# Designing a minibinder against a bacterial DinB family protein

The target is a DinB family protein from bacteria: MPAFLHEPAVRDALKQRVARLRPDATHRWGQMTVDQMLWHVNSGLESSLGRFAVKEQRLPLPNAVVKFLVFNLPWRRGKTPTAPEFVARDRYDFERERERLLGLIDEVTAKPVDSPWPASSFMGPMSGRDWMRMHARHLDHHLAQFGE

The starting minibinder is: GVEELVAIIYAIAELAFKDELSEEEANEKFEENEEKYELKLSSFSPEEKEKFIEKLEKKLEELAKKYGYKI

Computed backbone of the complex, before any changes:
């Protein structure tokens, strides 16, 4: 039942939801504005492409356990930890960040799944399939946060 | 059930925290039975999953306090 971003049906459905997002959308939980949410998810996608360094977040759990929990438990609204470099601190242009997200979805899904991929800040080493699964869940979570 | 899975995760985390297992060894030990843990977790109701999360958070706080680790 897990969704993977590189699957055409998943990719296209998420892109349609992104395209429907409006600049006046308001969060259903959490503190972010919609432009901040777009910047946040864009930063996660860029991180999976190796476009900036992330620091490992120390948890009292081995990475395999963290990954297991992240992939097998529901994500709690407003209670998901976020690494400091992914916390939006500014305001951003909505149209630019939405266009950027649509492009990043294309870039991530074009990268070969079985090629090397960067580690995650919380989950450690990641395969391409792990990233595709993470991104699909992450996008779904934040789109729902804003009504889409 | 819920208590058993919490206890398994705590035991592996404690061994890694005590340096009795490296992180790689702790990962391998968890991965040996991961399919069994997935099946067990999938059998939990939504209420049991919330109970599992709550109990695990409490146990991790205990582990951090016991060994001076900051979460």

All structures here are computed rather than measured, so every effect on binding is a prediction.

## Binder helices 2 and 3

What does the mutation E50D do in the binder's helix 3? It leaves the design level with the start in silico, and is not kept. E50 only grazes the target's R76, and the shorter D50 has no steady contact. Elsewhere, binder E23 gains a salt bridge to target R58, while binder Y69 loses its hydrogen bond to that residue's backbone.

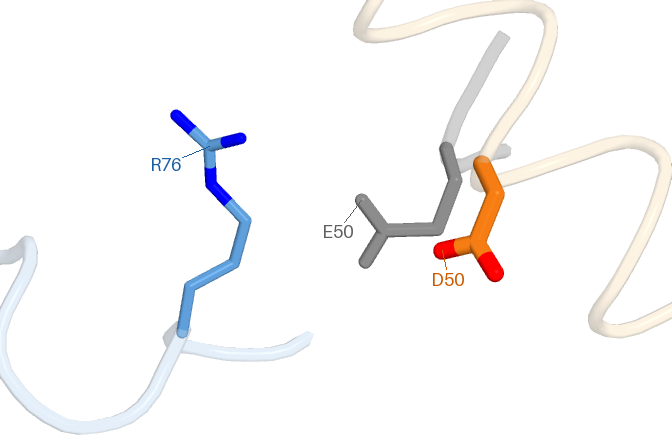
E50D near target R76, with the old side chain in gray, the new one in orange and target residues in blue. Throughout, dashed lines are the polar contacts of just the one model drawn; some don't hold up in repeat predictions, and the text doesn't count them.

How does the binder fare with I12L in helix 1 and N27L in helix 2? It underperforms the start by a wide margin in silico, and no reliable bound arrangement emerges. I12 had only brushed the target's P62, but N27 lay against target A64 and hydrogen-bonded to the backbone of N63 and A64. A leucine side chain cannot make those bonds, a plausible cause, though neither mutation is tested alone.

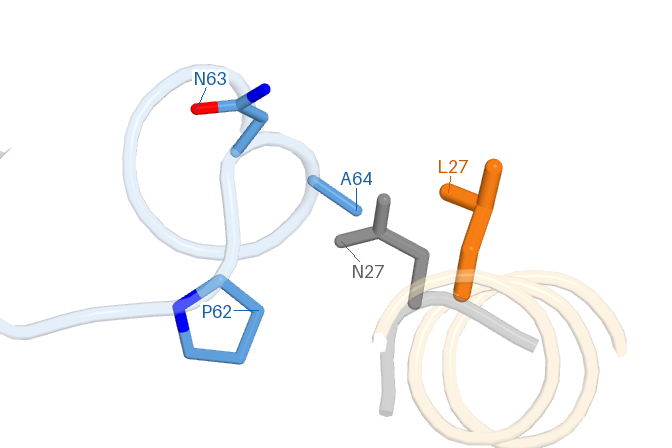
N27L beside target P62, N63 and A64.

What about E34Y with E38N, further along helix 2? This design underperforms in silico, so the start remains the best design so far. Both glutamates rested against the target's F68. Y34 keeps that contact and adds a hydrogen bond to target N72, whereas N38 hardly reaches either residue. The shorter side chain may give up more than the new bond returns.

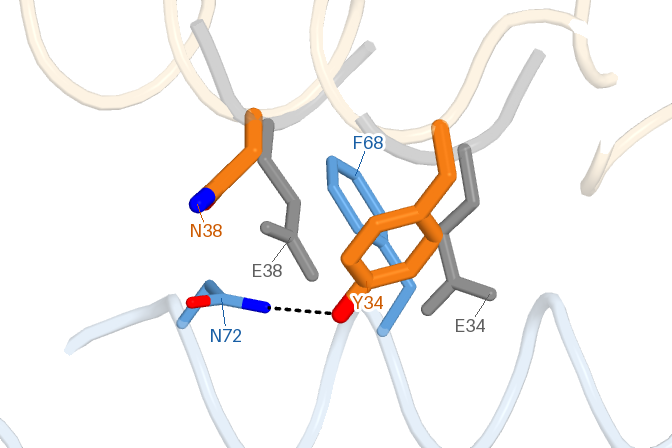
E34Y and E38N with target F68 and N72.

## The target's proline-rich loop and the edge of helix 3

What follows from A16R in helix 1 and L60V in helix 3? The pair outperforms the start in silico, and both mutations are carried forward. Like the alanine before it, R16 only skims the target's P62. Binder V60 sits against target P60 and L61, as the leucine did. A smaller hydrophobic side chain may fit this loop more comfortably, but the contacts neither explain the gain nor show which mutation supplies it.

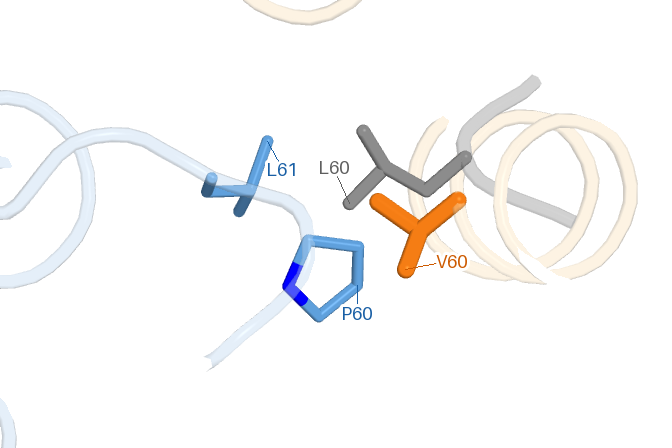
L60V against target P60 and L61.

How does A26K in helix 2 compare? It heavily underperforms the best design so far in silico and is dropped. K26 still touches the target's P62, as A26 did, but nearby binder E23 loses its contact with P62 and its hydrogen bond to the backbone of target N63. New contacts from binder R16 to target L59 and binder I53 to target P74 do not make up for this. The likely lesson is that a long, charged side chain crowds a spot suited to alanine.

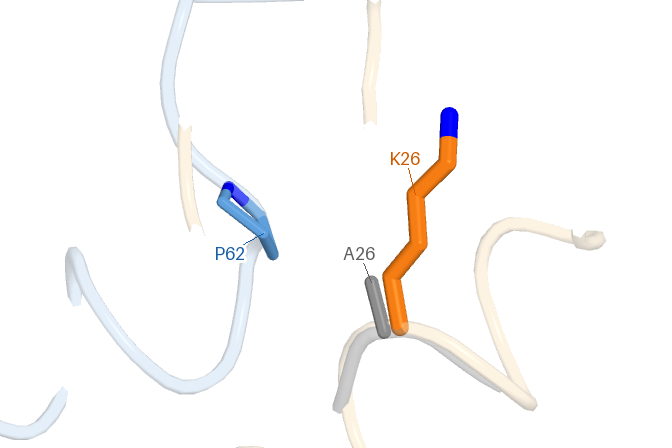
A26K next to target P62.

Does reversing a charge in helix 3 with E54R matter? The design performs about the same in silico, and E54 stays. Neither side chain makes a lasting contact with the target, which probably explains why the charge matters so little.

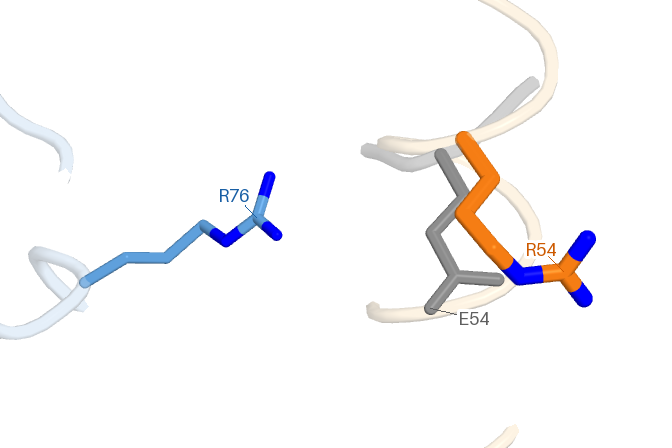
E54R, shown with target R76.

What happens when helix 1 takes I9Y, A13F and F17Y together? The design underperforms severely in silico, with no dependable placement on the target. Beforehand, binder I9 lay against target V65, F17 lay against P60, and A13 lightly touched P60, L61 and P62. Each replacement is larger, so the helix may no longer fit beside the loop, though no single mutation can be blamed.

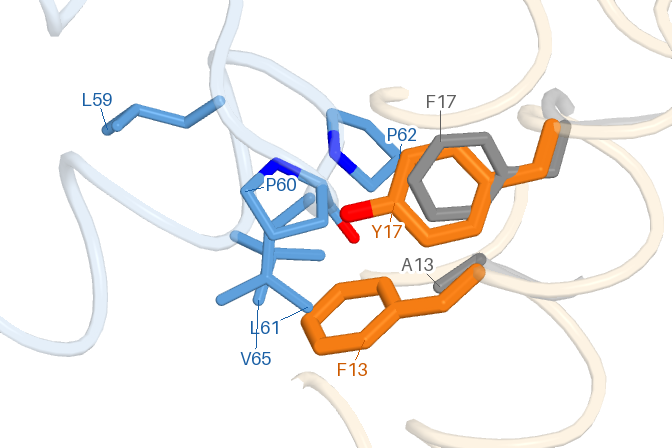
F17Y and A13F laid onto the earlier design's pose, with target L59, P60, L61, P62 and V65.

## Helix 2 at the target's N63 and A64

What is the effect of N27F in helix 2 with E57W in helix 3? In silico, the pair greatly underperforms the best design so far, and the model cannot place the binder with confidence. Phenylalanine cannot reproduce N27's hydrogen bonds to the backbone of target N63 and A64, and tryptophan cannot form E57's salt bridge to target R76. Either loss could matter, as could the added bulk.

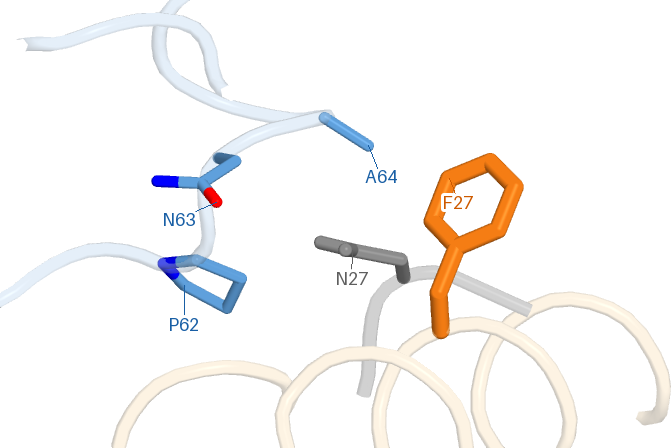
N27F laid onto the earlier design's pose, beside target P62, N63 and A64.

And if N27F is paired with its neighbor A26T? This design also underperforms by far in silico. T26 keeps alanine's contact with target P62, and F27 leans on target N63, A64 and P125, without asparagine's hydrogen bonds. Binder A13 and R16 settle against P62 and the binder's A64 meets target P60, but along helix 2, E23, E31 and E34 lose their packing with target P62, A64 and F68, respectively. The larger side chains seem to unseat that helix.

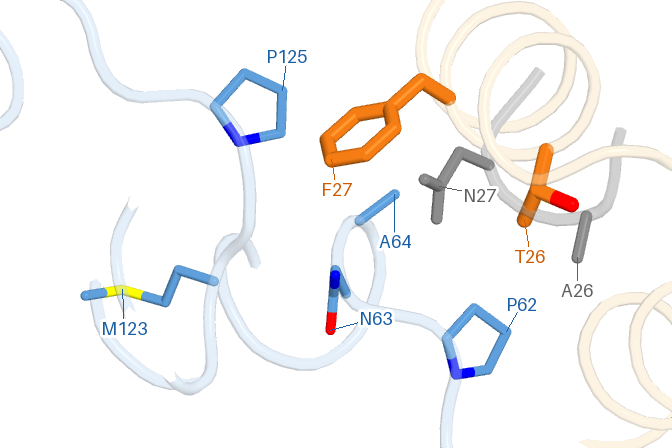
N27F and A26T with target P62, N63, A64, M123 and P125.

Where do N27E and the reversion V60L leave the binder? It underperforms in silico, and the best design so far still carries only A16R and L60V. E27 touches target P62, N63 and A64 and retains the backbone hydrogen bonds, which may be why it costs less than the designs with hydrophobic residues here. Binder L60 keeps target L61 but loses P60. Binder K49 gains contact with target P74, while binder I9, E34 and Y69 lose their packing with target V65, F68 and R58, respectively. Either mutation could be responsible.

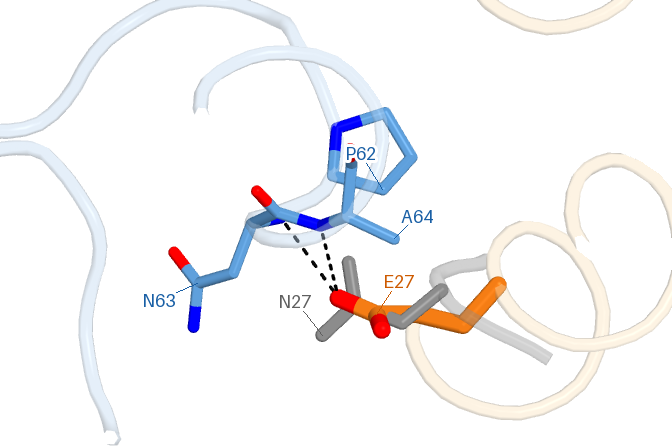
N27E beside target P62, N63 and A64.

## The target's helix and its flanking loops

How does the binder respond to F30L in helix 2 and F52T in helix 3? It underperforms drastically in silico, and no trustworthy complex is predicted. F30 had covered the target's A64, V65 and F68, while F52 met target L69 and L73. Leucine is still hydrophobic but lacks the broad ring, and threonine is small and polar, so together they probably leave this nonpolar surface poorly covered.

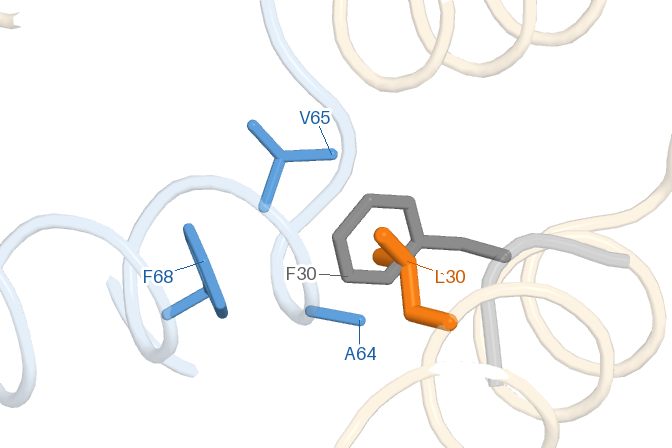
F30L with target A64, V65 and F68.

What comes of A13S in helix 1 with I53F and E57D in helix 3? The design outperforms the best design so far in silico, and all three mutations are kept. S13 rests against target L61, which alanine only grazed. F53 keeps isoleucine's contacts with target L73 and R76 and extends to P74; aromatic rings often pack well against proline. D57 preserves the salt bridge to R76. Binder R16 and L63 also close in on target P62 and P60, respectively, while binder E50 loses a salt bridge it had formed with R76. Closer packing may explain the gain, but the credit is shared.

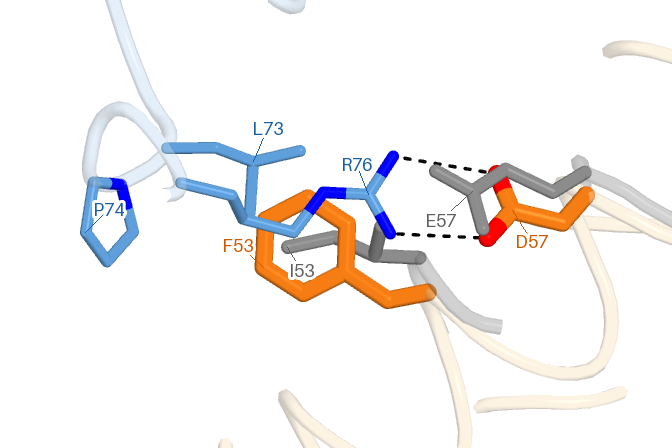
I53F and E57D with target L73, P74 and R76.

What do F30G and F52L do to this design? They make it underperform sharply in silico, with no convincing bound pose. Glycine removes the side chain that covered target A64, V65 and F68, and tends to destabilize helices. Leucine offers target L69 and L73 less surface than F52 did. The two effects cannot be separated.

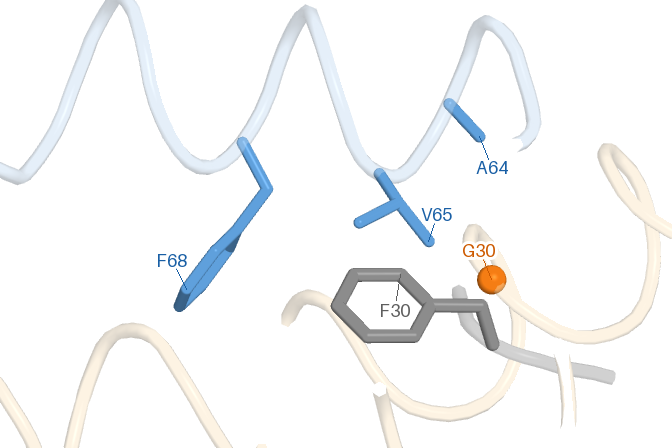
F30G with target A64, V65 and F68.

How does F17N in helix 1 perform on its own? It outperforms in silico and becomes the best design so far. F17 lay against the target's P60 and L61, whereas N17 hydrogen-bonds to the backbone of P60. Next door, binder R16 now lies along target R58 and bonds to the backbone of L59 and P60. Loops often leave backbone carbonyls free, and replacing the ring with a small amide appears to let both binder residues reach them.

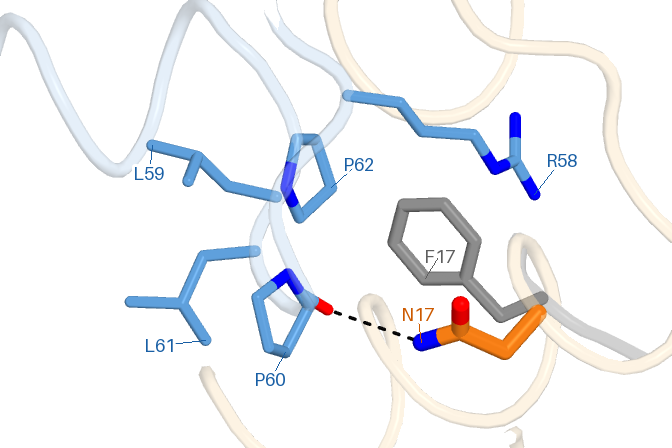
F17N with target R58, L59, P60, L61 and P62.

What is the result of F30Q with F52Y? This pair underperforms the best design so far dramatically in silico, and the binder's position is left uncertain. Glutamine brings a polar amide to where F30 met target A64, V65 and F68. Tyrosine keeps the ring that faced target L69 and L73 but adds a hydroxyl. Polar groups are costly to bury without partners, which may be the difficulty at either site.

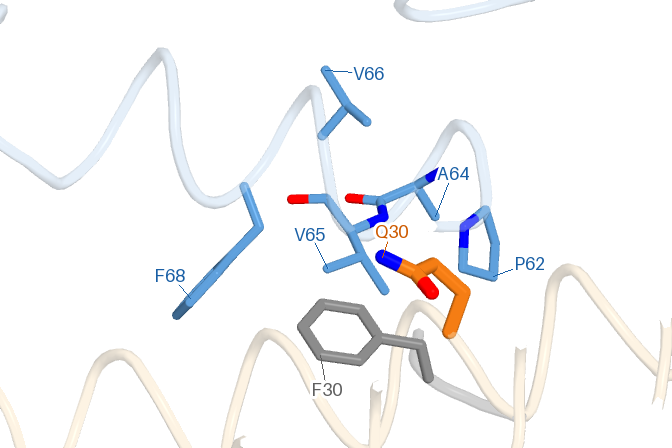
F30Q laid onto the earlier design's pose, with target P62, A64, V65, V66 and F68.

How do N17Q, E38K and the reversion F53I fare, one in each helix? The combination underperforms in silico and is set aside. Q17 keeps the hydrogen bond to the backbone of target P60. However, K38 only brushes target F68 and N72, where E38 sat firmly against F68, and I53 holds target L73 and R76 but gives up P74. The lost packing is a reasonable explanation, though no mutation is isolated.

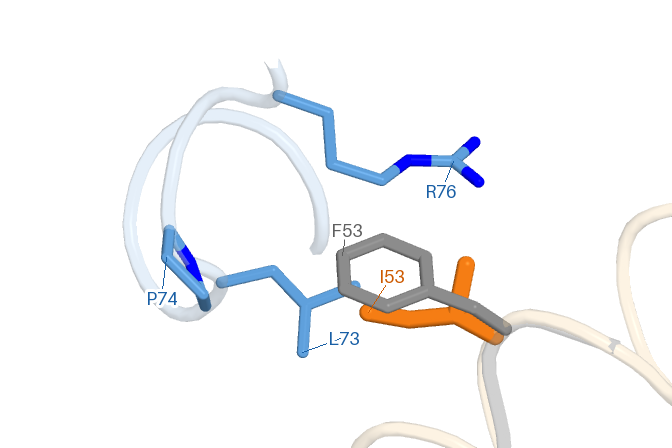
F53I with target L73, P74 and R76.

## What this target wants from a binder

The best design overall carries A13S, A16R, F17N, I53F, E57D and L60V. It far outperforms the start in silico, and its interface is predicted with confidence.

Its sequence is: GVEELVAIIYAISELRNKDELSEEEANEKFEENEEKYELKLSSFSPEEKEKFFEKLDKKVEELAKKYGYKI

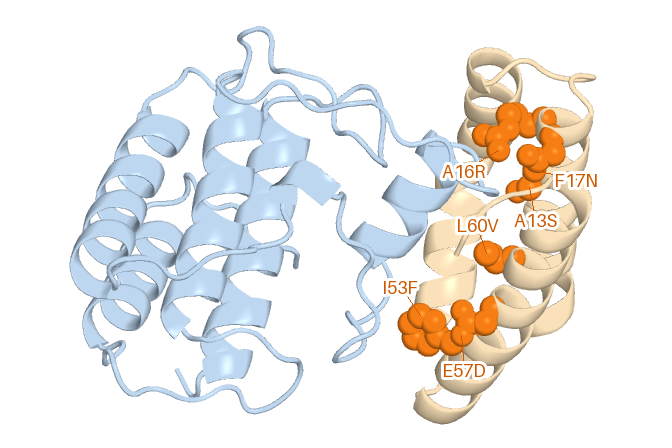
The whole final complex, with the target in pale blue, the binder in pale orange and side chains that differ from the start as orange spheres.

The predictions favor hydrophobic cover for the target's V65, F68, L69 and L73, centered on binder F30 and F52 and supported by I9, Y37, L41 and L56. The two phenylalanines are only ever replaced together, so their separate roles are unknown. Beside them, the favored design sets an aromatic ring at binder position 53 against target P74 and an acidic residue at 57 against target R76.

Where the target exposes its backbone, the predictions favor hydrogen-bonding side chains: binder R16 and N17 at target L59 and P60, and binder E23 and N27 at target N63 and A64. Close to the target's prolines they favor compact residues, namely binder S13, A26 and V60.

They argue against added bulk at binder positions 26 and 27, against enlarging 9, 13 and 17 together, and against smaller or more polar replacements for the F30 and F52 pair. Designs that loosen binder position 38 from target F68 also fare worse, although other mutations accompany that change. The substitutions at binder positions 50 and 54, on the margin of the interface, make little predicted difference.